# Minibinder design against an alphaproteobacterial DnaA

The target is DnaA, the initiator of chromosomal replication, from Alphaproteobacteria; the sequence may cover only one domain.

Target sequence: MSSGEPDPPPRPAQPLFGFPSPAAQWTGLVHGPNNAAALRIAARPEGWATPVLCITGPAKCGLSYLAAAWAVRFDGDLLTAPLLARSGLRGLDALAGRHVAVDDADLVVGRHDEVLLSLINLVASGGGRLLLTAHRAPSQWRSVSPDLKSRLNALPVGEIGPPDDDVLRARLQVAAERRYLRLSPEILNYLVPRLELAYEAVENFMDRLSDAVSEHDRAPSMPLARRVLDRMSEPDDDDDAEG

The binder is a helical minibinder of 77 residues.

Starting sequence: MKKSSLKRRLGDNPANYERFLRRVMGSDFDSFKEKLEEIDGGGLLKAIISKLKEMDYEDAEVFAFQLKLAVRKLKRR

Predicted structure:
């Protein structure tokens, strides 16, 4: 019985890494039992009891996508902890009163407590809202500054639980629907055990599948999906090569 | 061995650098670009893109973010 075609992908020149994927959007978030309460709170920043909310969750629960989608939804700014740390205090007052999301916020704590504390103060003092995402609760972040530690211990925390298989499958369906693609159950059953179902990987896969569908003017098929997945799985040793 | 410059990732097409700037700066980039086209026909934007080509990804991201912050300060009134 054939399990499908072998994976003999031709290797044309690969597209340059860095082409933008579709921006995260609030409508792209998959709702499920694991995140419904946290998403309901995040969706209404004007109704937060304090200006800062931290949302935590395990790997693959969608924190990075949530932070990005939230920033887009509320006309705010998205930062990552590395960007914030490298940028430091220079010009940060331009964010006063803005809505801001910081992904992986705990990574700035310890070495860059001053920057995070300043951001909290700037956003809050101007009536903005600050969303922090992290895998661990703020009480577990190892701050050196007593002022920051006090602030972190007082933060309200929303918790997202691990996604079940239904939520993970739905990420594929929602990503396909946003691109006007229909995935057969056969394709879904193939992808679920073989694709990392974090939003970044799902979005990247769907971008590539959508491009391939347009190029061939064909509906998504198992051979096409398999070929796209195999190209994503290949070592990325051509990142430094010229086009 | 070459470093992972932004040029190696994005090539020579100026539109790719505009997409990079827009990803970091959001709508601040579009208003900034419009103003630069009105003032000098886009000459400064071309210079910014030239500078970006030589940066590695992390430095370019910080540069774009600092540009975003500077643009916002100029618009505060």
């Amino acid at each position: 019985m054939s399990s499908g075609e072998p994976d003999p992908p031709p290797r044309p020149a690969q597209p340059l890494f860095g082409f933008p994927s579709p921006a995260a959007q609030w409508t792209g978030l998959v709702h499920g039992p694991n995140n419904a309460a946290a998403l309901r709170i995040a969706a209404r920043p004007e109704g937060w009891a304090t200006p800062v909310l931290c949302i935590t969750g395990p790997a693959k629960c969608g924190l990075s996508y949530l932070a990005a989608a939230w920033a887009v939804r509320f006309d705010g700014d998205l930062l990552t902890a590395p960007l914030l740390a490298r940028s430091g205090l220079r010009g940060l007052d331009a964010l006063a009163g803005r809505h801001v999301a910081v992904d992986d916020a705990d990574l700035v704590v310890g070495r860059h407590d001053e920057v995070l504390l300043s951001l909290i103060n700037l956003v809050a003092s101007g009536g903005g809202r600050l969303l922090l995402t992290a895998h661990r609760a703020p009480s577990q972040w190892r701050s050196v500054s007593p002022d920051l530690k006090s602030r972190l211990n007082a933060l309200p925390v929303g918790e997202i639980g691990p996604p079940d298989d239904d939520v993970l499958r739905a990420r594929l369906q929602v990503a396909a629907e946003r691109r006007y693609l229909r995935l057969s159950p056969e394709i879904l059953n193939y992808l679920v055990p073989r694709l990392e179902l974090a939003y970044e990987a799902v979005e990247n896969f769907m971008d590539r599948l959508s491009d391939a569908v347009s190029e061939h003017d064909r509906a998504p098929s198992m051979p096409l999906a398999r070929r796209v997945l195999d190209r994503m799985s290949e070592p990325d040793d051509d990142d430094d090569a010229e086009g | 061995m070459k470093k992972s410059s932004l040029k190696r990732r994005l090539g020579d097409n100026p539109a790719n650098y505009e997409r990079f700037l827009r990803r970091v700066m959001g709508s601040d980039f579009d208003s900034f670009k419009e103003k630069l086209e009105e003032i000098d026909g886009g000459g400064l934007l071309k210079a910014i893109i030239s500078k970006l080509k030589e940066m590695d990804y992390e430095d370019a991201e910080v540069f774009a973010f600092q540009l975003k912050l500077a643009v916002r300060k100029l618009k505060r009134r």

The site on the target comprises a strand (D77 to T80), a helical stretch with adjoining loops (L83 to R98), and a loop near the N-terminus (L16 to P22). The starting binder approaches it mainly through helix 5. All complexes here are computer models, and the outcomes are predicted from them, not measured. Mutations always refer to the binder, and each variant is built on and compared with the running best.

## 1. E58A + R76H

E58A + R76H is predicted to be harmless, with no real change in rank. On helix 5, alanine touches target R86 as glutamate did. Histidine gives up the arginine's salt bridge and backbone hydrogen bond to target D93, and the pose shifts. Those bonds appear dispensable here, but the starting design remains the running best.

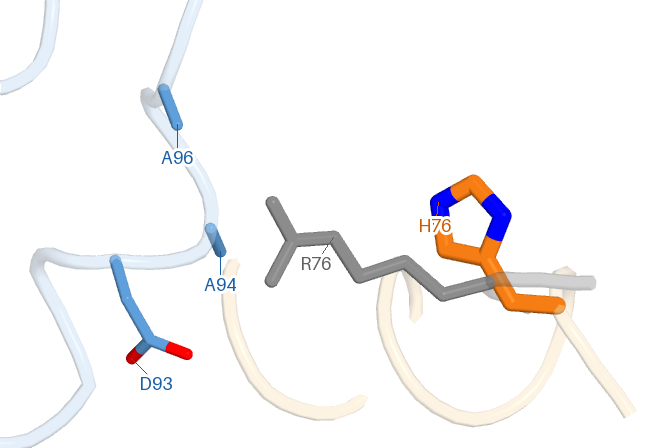
R76H beside target D93, A94 and A96, with the old side chain gray, the new one orange and target residues blue. Throughout, dashed lines are the polar contacts of just the one model drawn; some don't hold up in repeat predictions, and the text doesn't count them.

## 2. V62L + L69F

V62L + L69F ranks far lower. In the running best, these helix 5 residues rest against target R86 (V62) and target G91, A94 and L95 (L69). Both replacements are larger, so crowding is plausible, but the variant has no reliable pose in which to check.

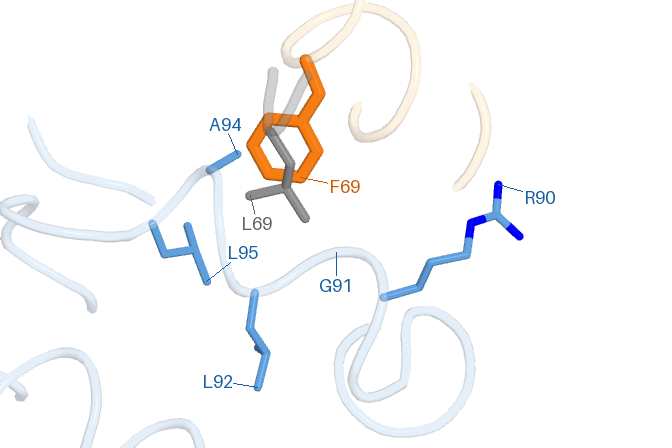
L69F with target G91, L92, A94 and L95.

## 3. L69M

L69M alone is predicted to be severely damaging, and the binder cannot be placed with confidence. Methionine is hydrophobic and similar in size to leucine, but unbranched and more flexible. The target's G91, A94 and L95 patch therefore seems to select for shape as well as hydrophobicity.

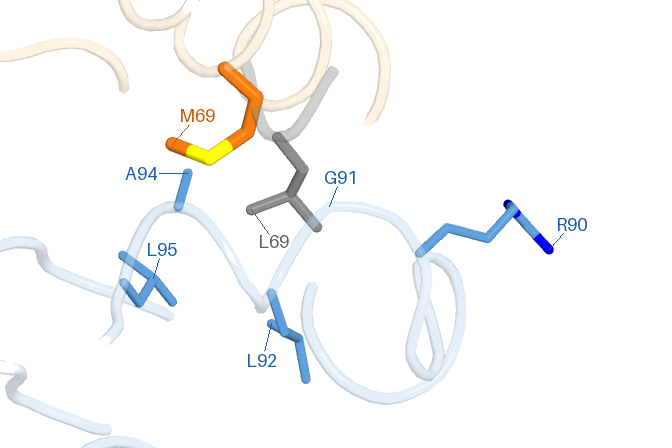
L69M near target G91, A94 and L95.

## 4. F65L + R76Y

F65L + R76Y is predicted to destabilize the complex greatly, leaving its geometry uncertain. Binder F65, on helix 5, covered target L79, L83 and S87, a surface that the smaller leucine may fill poorly. Since R76 was replaced without cost in variant 1, F65L is the likelier cause, although tyrosine at 76 is not tested separately.

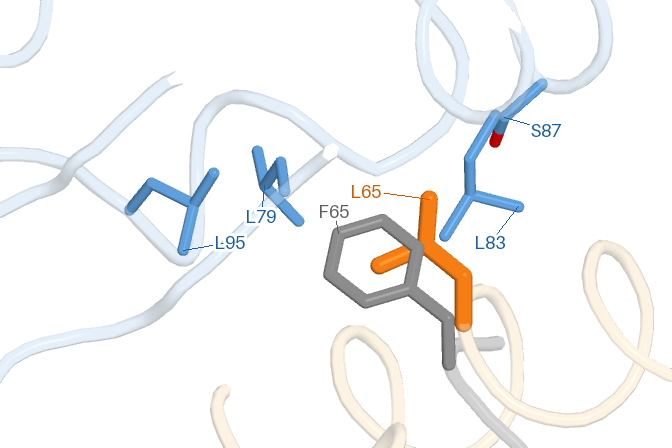
F65L among target L79, L83, S87 and L95.

## 5. R9W + D59S

R9W + D59S is predicted to be tolerated, ranking level with the running best. On helix 1, R9 only grazed target L16 and F17, whereas tryptophan packs against F17. Serine drops the salt bridge from helix 5 to target R86, and in the shifted pose binder E61 meets target L83. Gains and losses may cancel, and neither mutation is kept.

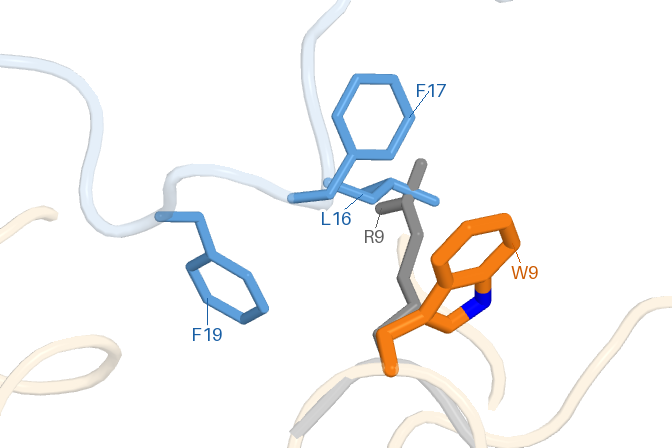
R9W near target L16, F17 and F19, with the old binder laid onto the new pose.

## 6. R9F + R72I

R9F + R72I ranks far higher and becomes the running best. Binder R72, on helix 5, formed a salt bridge with target D77 but also lay against the like-charged target R98. Isoleucine packs against target A94 and R98 with no such repulsion. The pose shifts, binder D28 pairs with R98, and binder R76 hydrogen-bonds to the A94 backbone, although binder K68 now sits near R98's charge. F9 merely brushes target L16, so the contacts point to position 72 without isolating it.

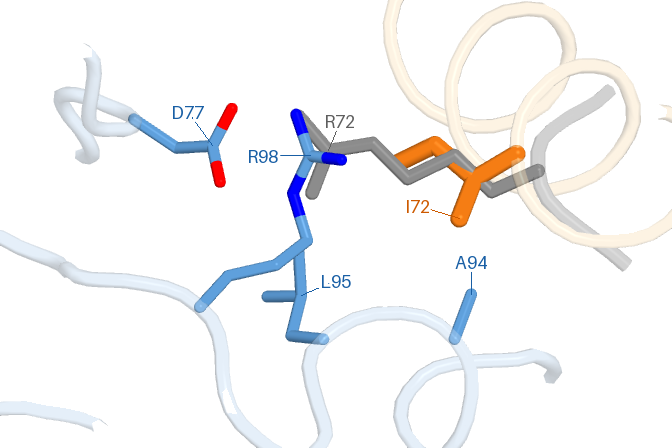
R72I with target D77, A94, L95 and R98.

## 7. Y57K + I72R

Y57K + I72R is predicted to be harmful. Y57, on helix 5, had no persistent contact; in a shifted pose, lysine reaches target F19, as do binder L6, F9 and F20. Arginine at 72 regains the salt bridge to target D77 but again crowds the charge of target R98, and binder D28 loses its pairing with R98. That exchange may outweigh the added packing.

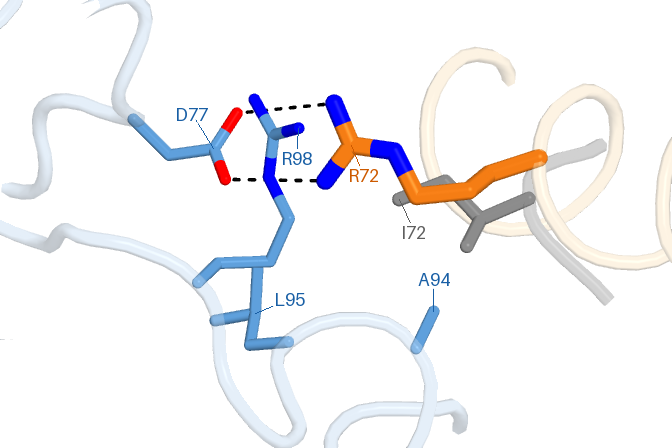
I72R beside target D77, A94 and R98.

## 8. V62T + V71Y

V62T + V71Y is predicted to stabilize the complex and is carried forward. Threonine is close to valine in shape, and its hydroxyl turns simple packing against target R86 into a hydrogen bond. Binder E61 gains a salt bridge to R86 as binder D59 loses one, and binder K75 comes near target R98. Position 71, also on helix 5, makes no lasting contact before or after, so T62 is the more apparent explanation.

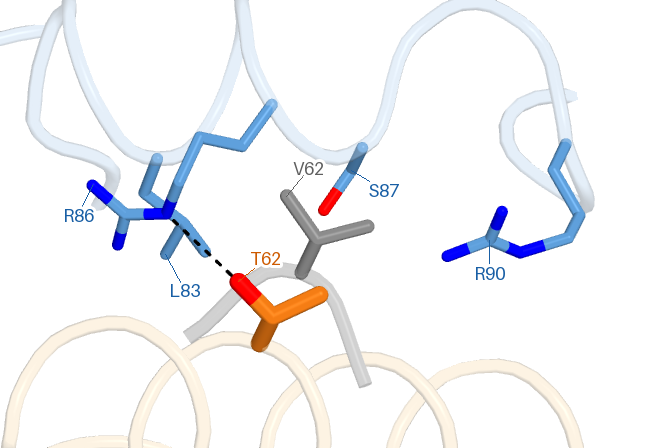
V62T with target L83, R86, S87 and R90.

## 9. T62V + I72R

T62V + I72R ranks far below the running best. Valine cannot hydrogen-bond to target R86, and R72 again bridges to target D77 while abutting target R98, which loses binder D28 as a partner. A hydrogen bond gained between binder Q66 and target S87 evidently does not compensate. F9 and Y71 are still present, which supports the value of T62 and I72 as a pair.

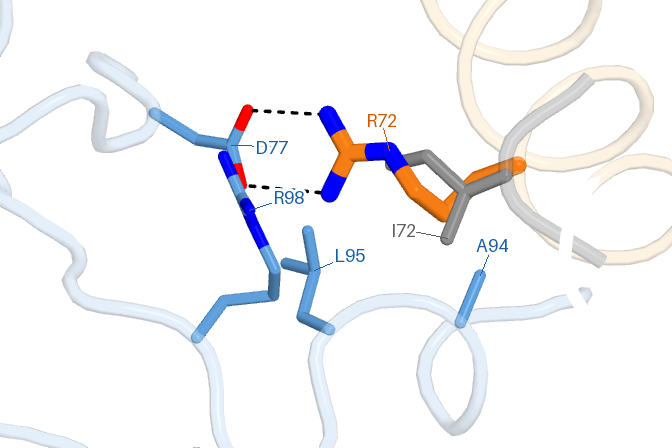
I72R among target D77, A94, L95 and R98.

## 10. E58D + L69E

E58D + L69E is predicted to be very harmful, and no dependable binding mode emerges. Aspartate shortens the side chain that lay against target R86. Glutamate puts a charge where leucine met the nonpolar target G91, A94 and L95. Burying that charge is probably the greater cost, given that position 58 accepted alanine earlier.

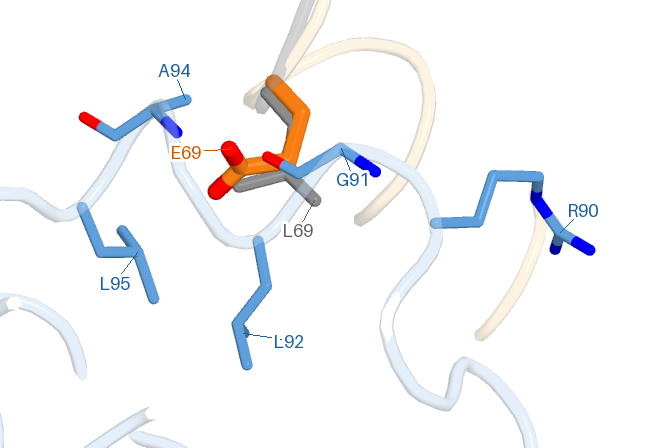
L69E near target G91, A94 and L95, with the variant laid onto the earlier design's pose.

## 11. R23Y

R23Y is predicted to be advantageous and becomes the running best. On helix 2, arginine made only glancing contact with target S21. Tyrosine lies along target L16, F17, G18 and F19, a largely hydrophobic loop that should suit an aromatic ring. Binder R19 gains a hydrogen bond to the backbone of target P20, while binder Q66 loses one to target R90. The predicted gain belongs to this mutation alone.

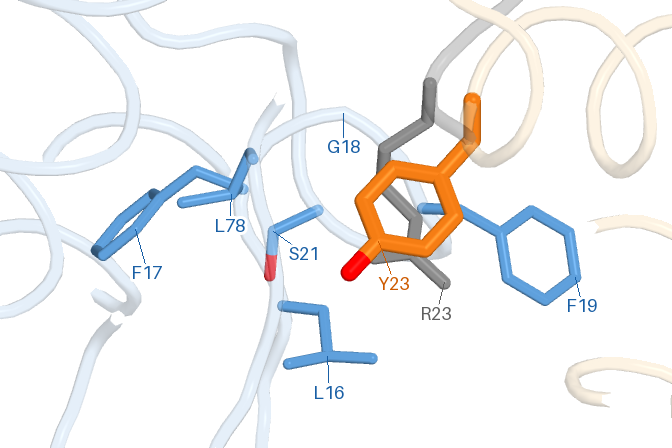
R23Y beside target L16, F17, G18 and F19.

## 12. L69Q

With L69Q, the design ranks much lower and has no trustworthy pose. Glutamine is uncharged, but its amide would likely find few hydrogen-bond partners against target G91, A94 and L95. As with methionine, leucine's branched shape is also lost.

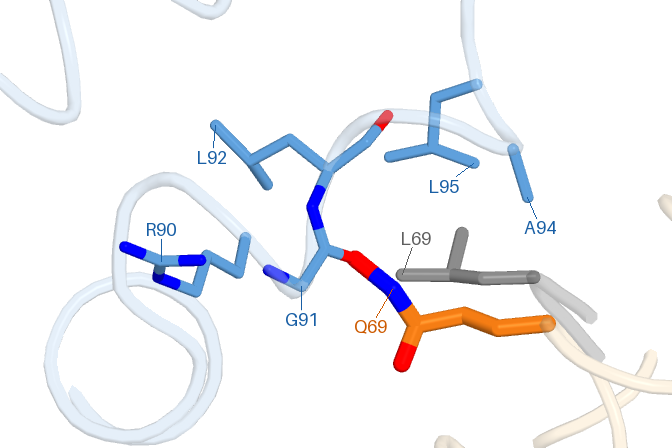
L69Q with target G91, L92, A94 and L95.

## 13. F20L + K68Y

F20L + K68Y is predicted to destabilize the complex substantially. On helix 2, leucine keeps the contact with target F19. On helix 5, tyrosine trades lysine's salt bridge to target D77 for hydrogen bonds to D77 and R98. The pose shifts, binder Y23 leaves target F17 and G18, and binder R19 loses its backbone bond. The missing salt bridge or the loosened loop could be responsible.

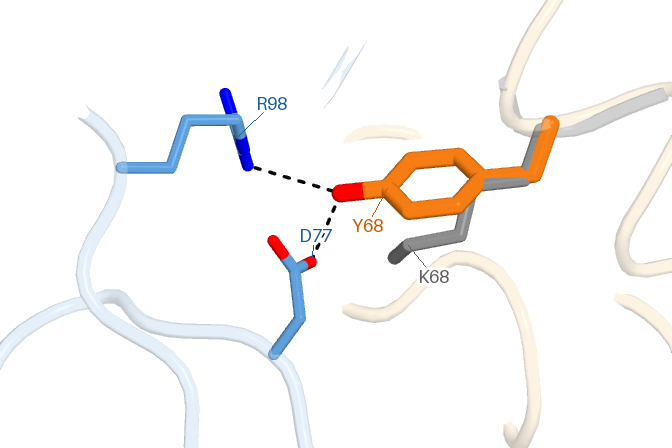
K68Y with target D77 and R98, with the old binder laid onto the new pose.

## 14. R19G + I72W

R19G + I72W is predicted to be highly damaging. Glycine removes the hydrogen bond to the target P20 backbone, only skims target L16, and may weaken helix 2. Tryptophan spreads over target D77, A94, L95 and R98, but the pose moves: binder K68 stops packing against D77, and binder Y23 slips off target F17 and G18. The bulky ring may displace its neighbours, though the two effects cannot be separated.

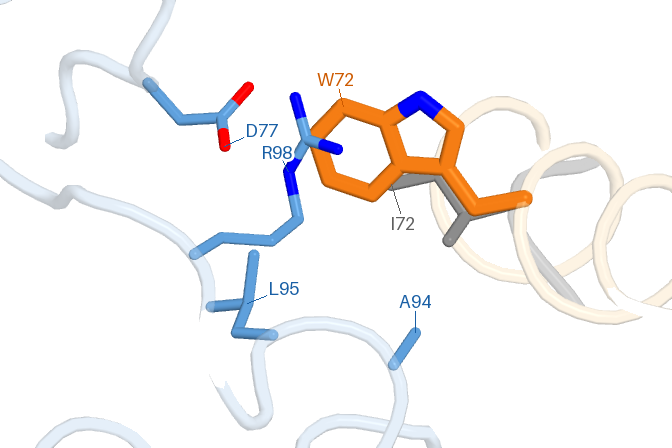
I72W against target D77, A94, L95 and R98.

## 15. F9W + Y57F

F9W + Y57F ranks about the same and is not adopted. F9 has no consistent contact in the running best, while tryptophan reaches target A13, F19 and P20, and binder R19 also packs against P20. Y57 by now touches target L16 and F19; phenylalanine retains only L16. The contacts do not explain why the extra packing brings no predicted benefit.

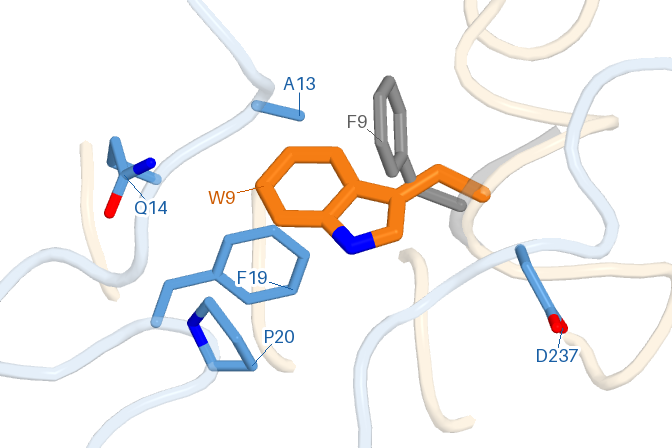
F9W near target A13, F19 and P20.

## 16. F9M + E58V

F9M + E58V is predicted to be harmless but no improvement, so the running best stands. Methionine scarcely reaches target F19. Valine still packs against target R86 but forfeits the salt bridge that E58 has in this design. Both positions look permissive, perhaps because position 9 is peripheral and R86 has other binder partners.

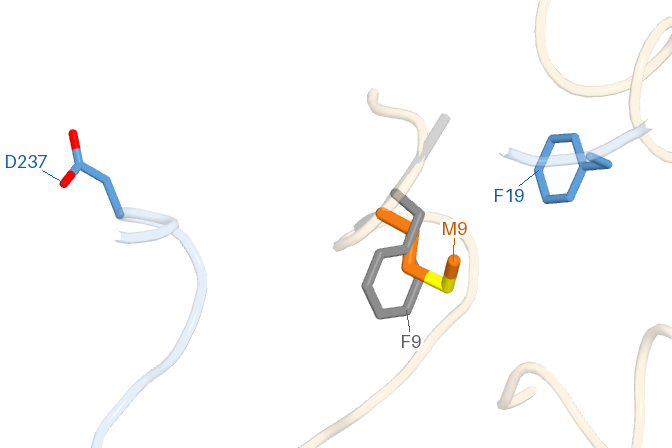
F9M with target F19 and D237.

## 17. F9H + L69F

F9H + L69F ranks far lower. Histidine makes only faint contact with target L16 and D239. Phenylalanine keeps leucine's partners and adds target L92, but the pose shifts, binder Y23 leaves target F17 and G18, and binder R19 loses its bond to target P20. Given the earlier tolerance at position 9, the ring at 69 is the likelier cause, possibly by levering the binder out of place.

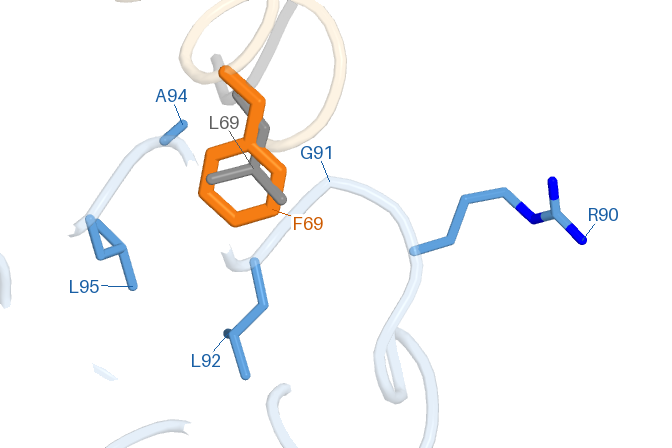
L69F against target G91, L92, A94 and L95.

## The final design and what the target favors

The best design overall is variant 11, carrying R9F + R23Y + V62T + V71Y + R72I. It ranks far higher than the start, and its interface is modelled with confidence.

Final sequence: MKKSSLKRFLGDNPANYERFLRYVMGSDFDSFKEKLEEIDGGGLLKAIISKLKEMDYEDAETFAFQLKLAYIKLKRR

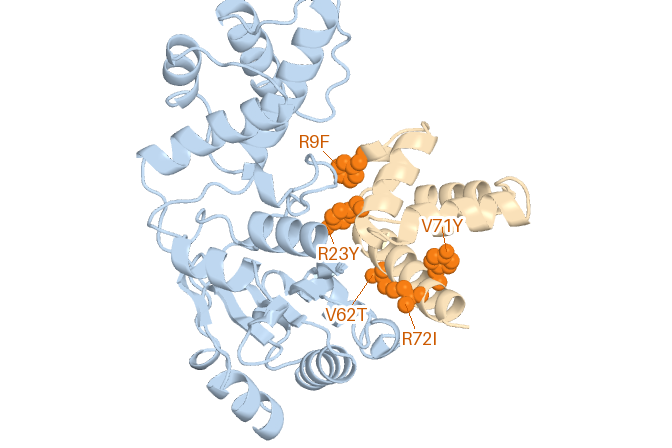
The final complex, with the target pale blue, the binder pale orange and side chains that differ from the start as orange spheres.

The predictions favor a closely fitted hydrophobic face on binder helix 5. Leucine at 69, against target G91, A94 and L95, is the clearest preference: every variant replacing it ranks far lower. Phenylalanine at 65, over target L79 and L83, and isoleucine at 72, beside target A94 and R98, also appear preferred, though the evidence comes from paired mutations.

Around that face, the models favor a small hydrogen-bonding residue at 62 for target R86, and probably lysine at 68 for target D77. On helix 2, tyrosine at 23 engages the target's L16 to F19 loop, with binder R19 bonding to the backbone nearby. Binder positions 9, 58, 59 and 76 appear more forgiving.

The predictions argue against polar, unbranched or aromatic replacements at 69, arginine or tryptophan at 72, and changes that pull binder Y23 away from the loop, even when they add contacts elsewhere.